The surface this antibody Fv covers on its target, a DUF6894 domain-containing protein from Methylobacteriaceae, comprises an arginine-bearing loop, the neighbouring strands and a largely hydrophobic face of a helix.

Target sequence: MQRFYFNLRTPQGRQVDRMGRHLRSAEEAFLEAYRAAPLLAMEVVSQGGDLNHYTFEVMNEAGQLVWDLSFHEALERIFRLRRPDSPALG

Starting design: VH: EVQLVQSGAEVKKPGESLKISCQAFGYTFTDHYLEWIRQMPGQGLEWIGLIDPKDSEPNYNENFKGQATLSADKSSSTAYLQWSSLKASDTAMYFCARFDNGPDSEPDLQYWGQGTMVTVSS VL: DVVMTQTPLSLPVTPGEPASISCTSGQSSPLSSFFRSFHWYLQKPGQSPKLLIYKISNRASGVPDRFSGSGSGTDFTLKISRVEAEDVGVYFCSQEYLVNLTFGQGTKLEIK

Co-folded model of the target and the binder:
Amino acid sequence: MQRFYFNLRTPQGRQVDRMGRHLRSAEEAFLEAYRAAPLLAMEVVSQGGDLNHYTFEVMNEAGQLVWDLSFHEALERIFRLRRPDSPALG
Amino acid sequence: EVQLVQSGAEVKKPGESLKISCQAFGYTFTDHYLEWIRQMPGQGLEWIGLIDPKDSEPNYNENFKGQATLSADKSSSTAYLQWSSLKASDTAMYFCARFDNGPDSEPDLQYWGQGTMVTVSS
Amino acid sequence: DVVMTQTPLSLPVTPGEPASISCTSGQSSPLSSFFRSFHWYLQKPGQSPKLLIYKISNRASGVPDRFSGSGSGTDFTLKISRVEAEDVGVYFCSQEYLVNLTFGQGTKLEIK
Repeated sequence: MQRFYFNLRTPQGRQVDRMGRHLRSAEEAFLEAYRAAPLLAMEVVSQGGDLNHYTFEVMNEAGQLVWDLSFHEALERIFRLRRPDSPALG
Repeated sequence: EVQLVQSGAEVKKPGESLKISCQAFGYTFTDHYLEWIRQMPGQGLEWIGLIDPKDSEPNYNENFKGQATLSADKSSSTAYLQWSSLKASDTAMYFCARFDNGPDSEPDLQYWGQGTMVTVSS
Repeated sequence: DVVMTQTPLSLPVTPGEPASISCTSGQSSPLSSFFRSFHWYLQKPGQSPKLLIYKISNRASGVPDRFSGSGSGTDFTLKISRVEAEDVGVYFCSQEYLVNLTFGQGTKLEIK
């Protein structure tokens, strides 16, 4: 068990996570961020924000970045969105 | 033990600037955020912001952006709160604090400075 | 901005009797509770605030077991089972959401 911090990169800069979460592994920390990101992204959009500038920066206890996860990527995986300009479709 | 020692009381006039300090003892200064919180006389607490002394990156309460500036000096283990162009409504006790989250089975800990009274009057 | 509303604002109590303070967060129903937590503080006369209850129901170090916290959603309660003279002071609730902290107005507990 170790503590991971889920800092948030935004257009206004880094928002730090004081609390962190006590988790078993970096992989578990990724899953926590993956579960949280879509809900937070919906809150951002509802307030008129731009998801392209929102990213989780997951840090370990030593302050080292272990994962980053963009909100756009998290939503894309959940909704399985495909852009109209996909190379497969021309 | 962990201790936060703040600079002494200040009396200011409207329009003057403020710089108060919070010196950390008993721990590695760059390993913990430092918080700033104020309390107007007879009123509640307002969070001003925090600073990460490791890289001097602050986070501010949106209500105080443009007025408050947070900084840290690693060599003296001291954090600073600056306030430009004080108003009478900025009269308050200003606290620095360190908030620690404990492991799941241990309590969270907090360390508060003694407070710095700032009085702004014409 | 989030508004934290405490009731009552003034609480005179006879020693040995129970006391209860309520706190309501104006930030209803965030889609994610991932970054949200609630705390209680006590500020005794002439002192800095001190953490009393963290993360809704956990007592901070050195806090007697007569203090308990509970709540869910946006409504939170601090209870003191038997008030003692040393409990005099101002009690604040707070919400932590991401980096932001917001405090209630305070409840002044006095011995009558």

Binder residues carry the prefix H: or L: for the heavy or light chain and are numbered sequentially along each; residues without a prefix are the target's. All structures and binding changes are computed, and none is measured in the laboratory. Each step makes one substitution in the incumbent, the best design so far.

The first step, L:F35T in CDR-L1, is predicted to impair binding. L:Phe35 rests against Phe6, Leu40 and Phe56, a hydrophobic patch between strands and helix. Threonine keeps no lasting contact, probably because it is too short to reach them.

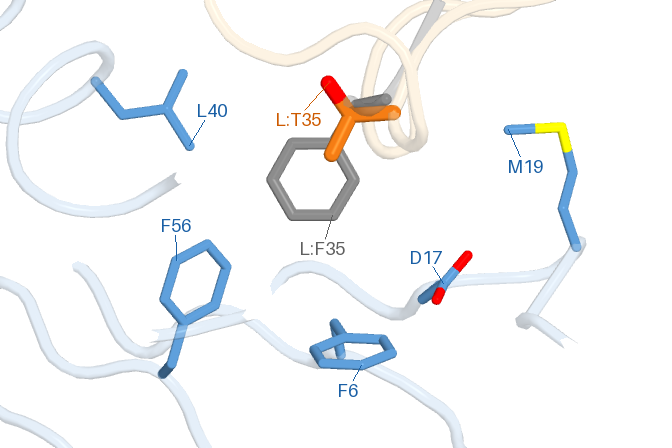
L:F35T is shown with Phe6, Leu40 and Phe56, the old side chain in gray, the new in orange and the target's residues in blue. Each close-up shows one of several predicted models, with close polar atoms joined by dashes; the text follows the consensus of the predictions, so the two can differ.

With L:F35Y, computed binding goes up. Tyrosine retains Phe6 and Leu40, exchanges Phe56 for Leu8 and Asp17, and hydrogen-bonds to the Phe6 backbone. The added hydroxyl plausibly anchors the ring to the strand while preserving its hydrophobic packing. This design becomes the incumbent.

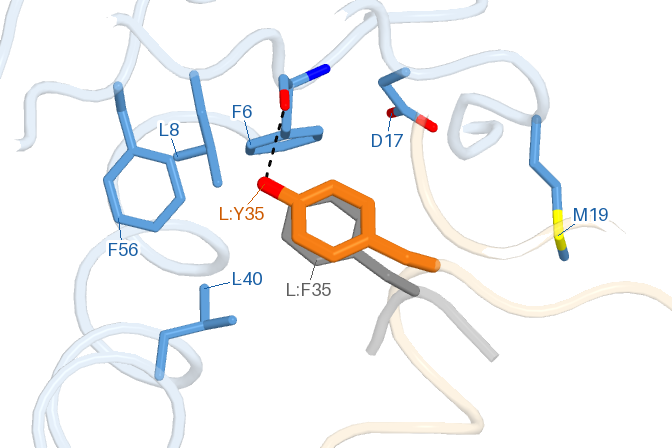
L:F35Y is shown with Phe6, Leu8, Asp17, Leu40 and Phe56.

H:N59R, in CDR-H2, scores far below the incumbent. Asparagine hydrogen-bonds to the backbone of Arg14, whereas arginine merely lies against Val16. The salt bridges from H:Asp52 and H:Asp55 to Arg14 also disappear, suggesting that a long, positive side chain disturbs the acidic cluster holding this target arginine.

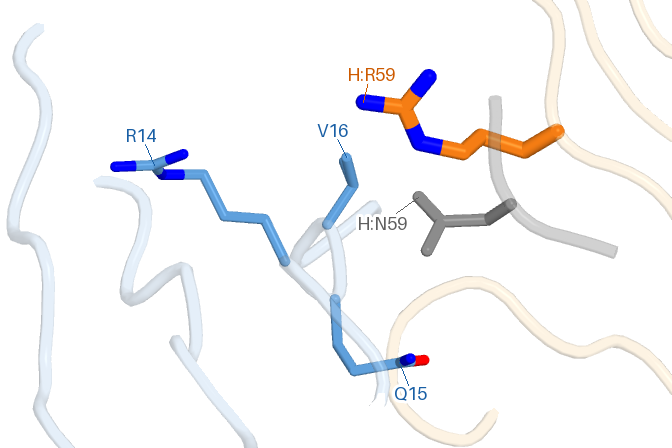
H:N59R is shown with Arg14, Gln15 and Val16.

Predicted binding is essentially unchanged by H:D104E in CDR-H3. The longer acid keeps its contact with His22 and also reaches Met1, to no evident benefit, so aspartate stays.

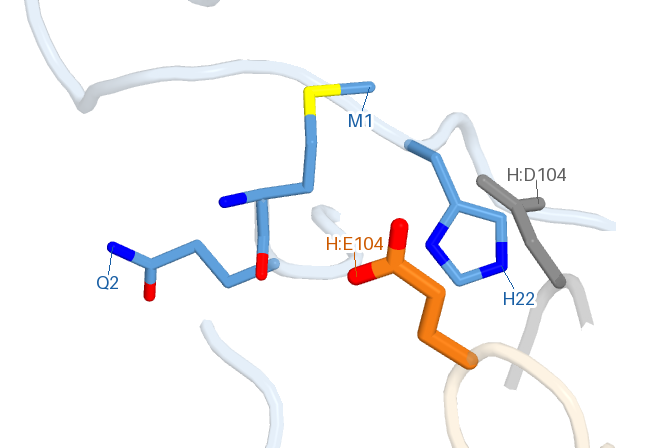
H:D104E is shown with Met1, Gln2 and His22.

L:S33I likewise scores level with the incumbent and is not kept. This CDR-L1 serine only grazes Arg21, and isoleucine finds no stable partner, so the added hydrophobic bulk seems to go unused.

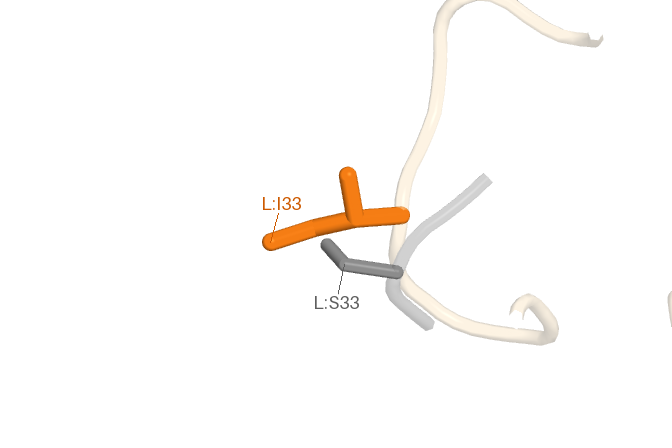
L:S33I is shown with no target residue near enough to be drawn.

The modelled interaction gets weaker with L:L101G in CDR-L3. Leucine and glycine both make only marginal contact with Arg18, but nearby the hydrogen bonds from L:Tyr97 to Glu43 and from the L:Val99 backbone to Arg18 are lost. The leucine may support the loop's shape, which flexible glycine would loosen.

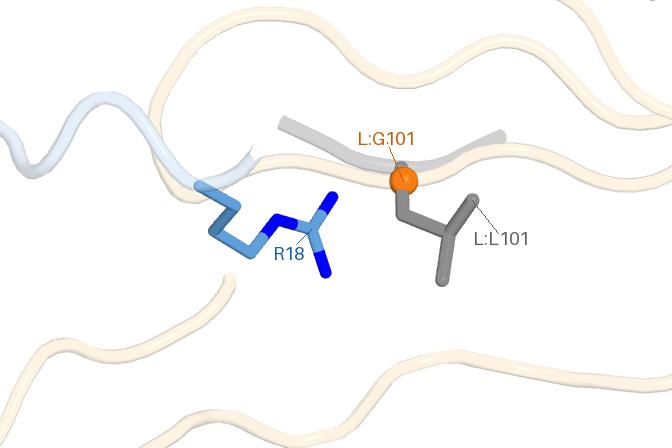
L:L101G is shown with Arg18.

L:V99S, in the same loop, is predicted to improve binding. Valine packs against Val16 and uses its backbone to hydrogen-bond with Val16 and Arg18. Serine keeps those bonds, adds a backbone bond to Gln15, and engages the Val16 backbone through its hydroxyl; the L:Leu98 backbone now bonds to Arg18 as well. A small polar residue appears to fit the exposed main chain of the target loop better. The serine joins L:Tyr35 in the incumbent.

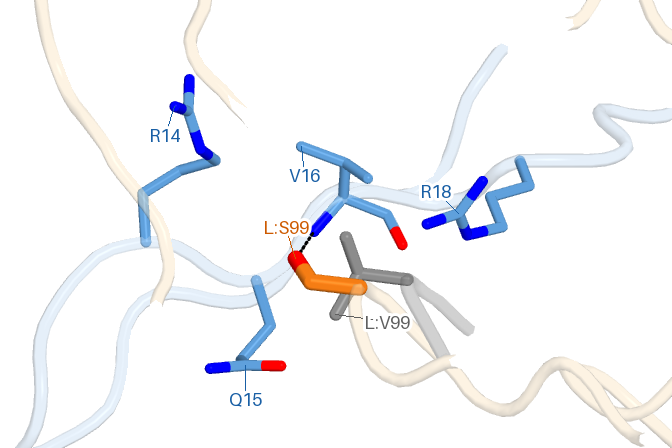
L:V99S is shown with Gln15, Val16 and Arg18.

After L:Y35I, predicted binding is much weaker. Isoleucine retains only Leu40, giving up the packing on Phe6 and Asp17 and the hydrogen bond to the Phe6 backbone. Like threonine, it is branched near the main chain and probably lacks the reach of an aromatic ring.

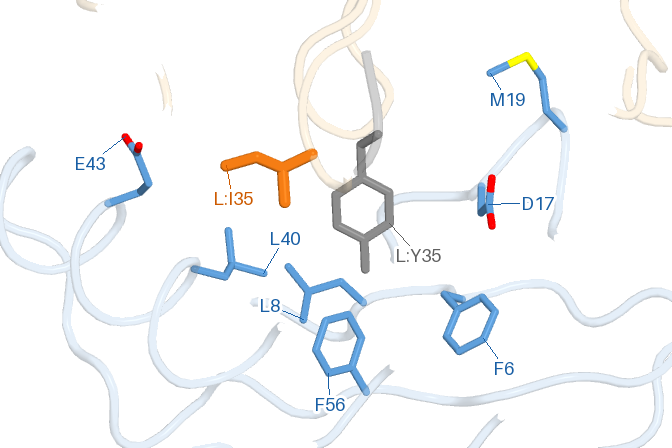
L:Y35I is shown with Phe6, Asp17 and Leu40.

Computed binding goes down with L:L98F in CDR-L3. Phenylalanine touches Leu8 and Gln15 just as leucine does, but its backbone no longer bonds to Arg18, and L:Ser99 loses its main-chain pairing with Val16. The larger ring may push the two loops out of alignment.

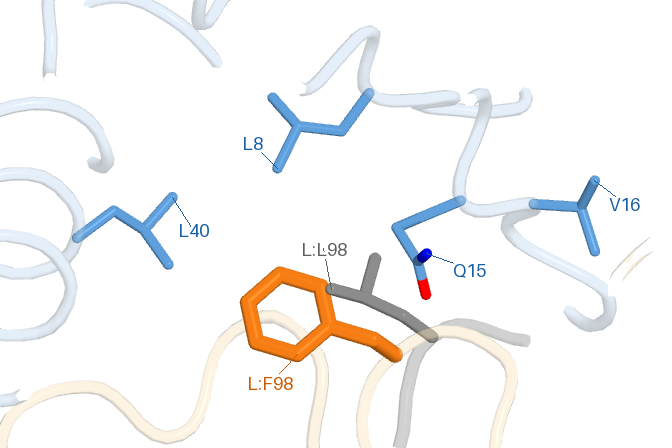
L:L98F is shown with Leu8, Gln15 and Val16.

H:N101D, in CDR-H3, scores below the incumbent. Asparagine packs against Arg18 and Met19 while its backbone bonds to Arg3. Aspartate trades these contacts for a salt bridge with Arg3, which apparently does not repay the lost fit against the target loop.

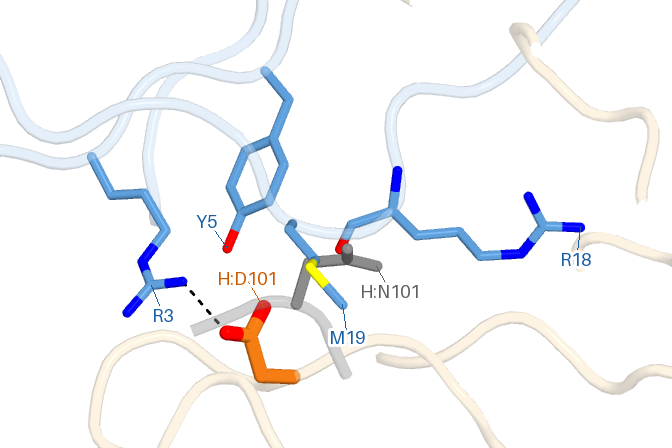
H:N101D is shown with Arg3, Tyr5, Arg18 and Met19, the old binder laid onto the new pose.

Further along CDR-H3, H:P103L makes no appreciable difference to predicted binding. Proline lies against His22 and leucine against Arg3, a seemingly even exchange, and the incumbent stands.

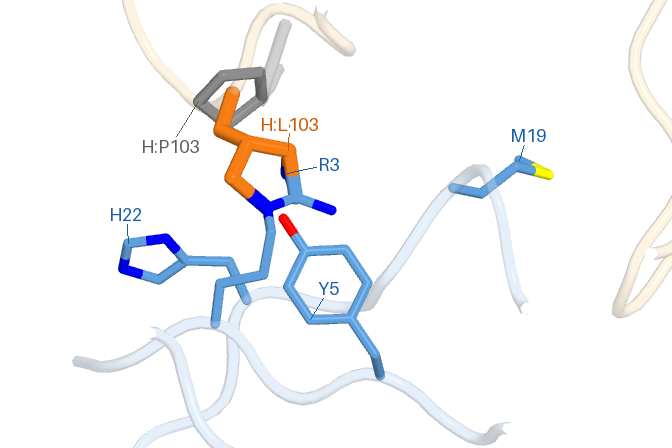
H:P103L is shown with Arg3 and His22.

L:L31K, in CDR-L1, also leaves computed binding about where it was. Leucine's packing on Glu43 gives way to a salt bridge with the same helix residue. Ion pairs near solvent often yield little net energy, which may apply here; leucine is retained.

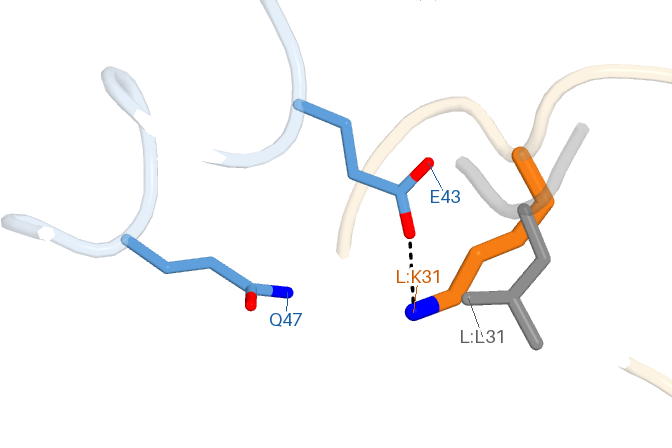
L:L31K is shown with Glu43 and Gln47.

The modelled interaction holds steady with H:D52P in CDR-H2. Proline forfeits the aspartate's salt bridge and scarcely meets Arg14, but H:Asp55 regains its own bridge to that arginine. The neighbouring acid seems to compensate, and the substitution is not carried forward.

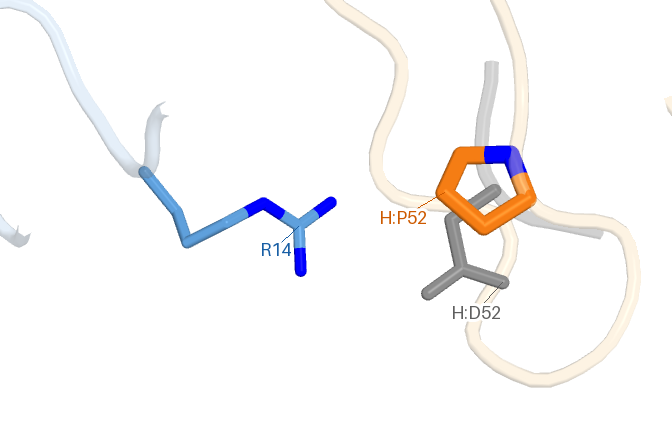
H:D52P is shown with Arg14.

L:S99M is predicted to impair binding. Methionine packs on Gln15 and Val16 and keeps the backbone bonds to Val16 and Arg18, but loses the hydroxyl's bond and the backbone bond to Gln15. The salt bridges from H:Asp52 to Arg14 and H:Glu57 to Arg9 also go. As with valine, hydrophobic contact appears a poor replacement for serine's hydrogen bonding.

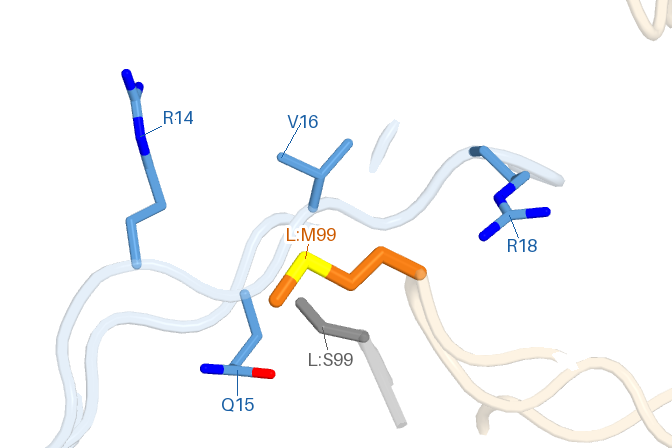
L:S99M is shown with Arg14, Gln15, Val16 and Arg18.

Predicted binding is stronger with L:S32V in CDR-L1. Serine touches Leu40, yet valine has no persistent target contact, so the local contacts do not explain the gain. Elsewhere, H:Asn101 acquires packing on Arg3 and hydrogen bonds to Tyr5 and the Met19 backbone, while L:Tyr35 leaves Leu40 and L:Tyr97 loses its bond to Glu43. A small shift in how the Fv sits is one possible reading. The valine enters the incumbent.

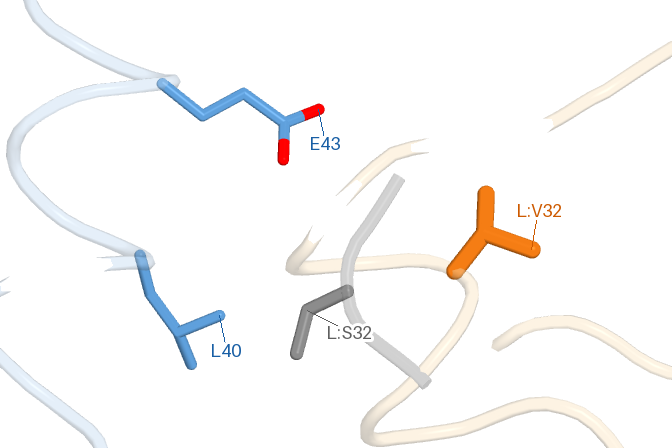
L:S32V is shown with Leu40 and Glu43.

L:N100H, in CDR-L3, scores on a par with the incumbent and is set aside. Asparagine brushes Gln15 and Arg18, and histidine only Arg18, so this side chain probably contributes little. The salt bridge from L:Glu96 to Arg18 lapses without a clear penalty.

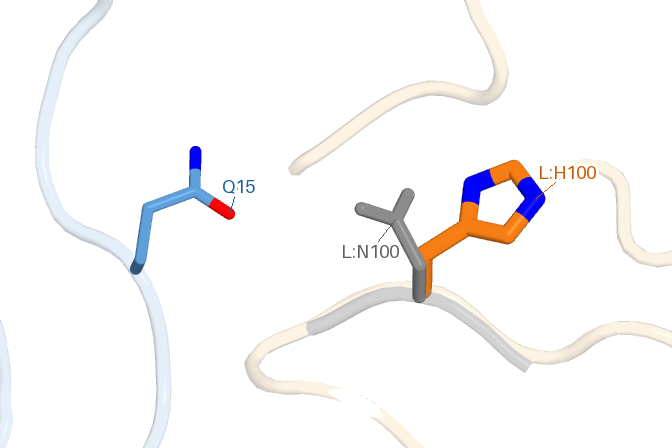
L:N100H is shown with Gln15.

With the reversion L:Y35F, computed binding goes down sharply. Phenylalanine still packs on Phe6 and Leu8 and recovers Phe56, but loses Asp17 and the hydrogen bond to the Phe6 backbone; H:Glu57 and H:Asn59 also lose hydrogen bonds to Arg14. Since the two side chains differ only by the hydroxyl, the comparison supports its role as an anchor.

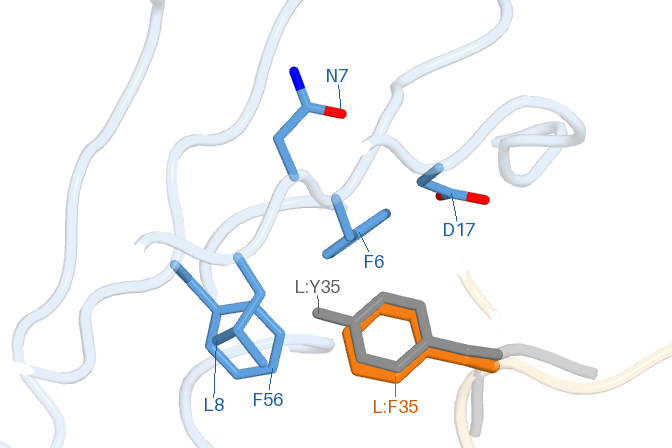
L:Y35F is shown with Phe6, Leu8, Asp17 and Phe56.

The best design overall carries L:F35Y, L:V99S and L:S32V. It scores far above the starting design, and its interface is predicted with confidence.

Final design: VH: EVQLVQSGAEVKKPGESLKISCQAFGYTFTDHYLEWIRQMPGQGLEWIGLIDPKDSEPNYNENFKGQATLSADKSSSTAYLQWSSLKASDTAMYFCARFDNGPDSEPDLQYWGQGTMVTVSS VL: DVVMTQTPLSLPVTPGEPASISCTSGQSSPLVSFYRSFHWYLQKPGQSPKLLIYKISNRASGVPDRFSGSGSGTDFTLKISRVEAEDVGVYFCSQEYLSNLTFGQGTKLEIK

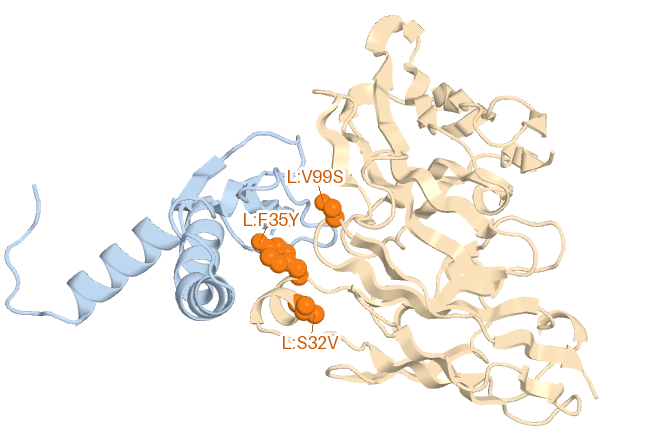
The final complex is shown with the target in pale blue, the binder in pale orange and the side chains that differ from the start as orange spheres.

On this target, the predictions favor hydrogen bonds to exposed main chain, backed by hydrophobic packing. The patch around Phe6 calls for tyrosine at L:35, where shorter side chains and even phenylalanine fare worse, with L:Phe34 covering Ala36, Leu40 and Phe56 beside it. The loop from Gln15 to Arg18 is best met by a small hydroxyl-bearing residue at L:99, with leucine preferred to phenylalanine at L:98 and to glycine at L:101. Valine is favored over serine at L:32, for reasons that remain unclear.

Acidic residues pair with Arg9, Arg14 and Arg18 in the models, but neutral asparagines are preferred at H:59 and H:101, where they hydrogen-bond to the target backbone. The changes to avoid are a positive charge at H:59, an acid at H:101 and hydrophobic bulk at L:99. Positions L:31, L:33, L:100, H:52, H:103 and H:104 tolerate the substitutions tried, and neither new salt bridge, to Arg3 or to Glu43, improves predicted binding.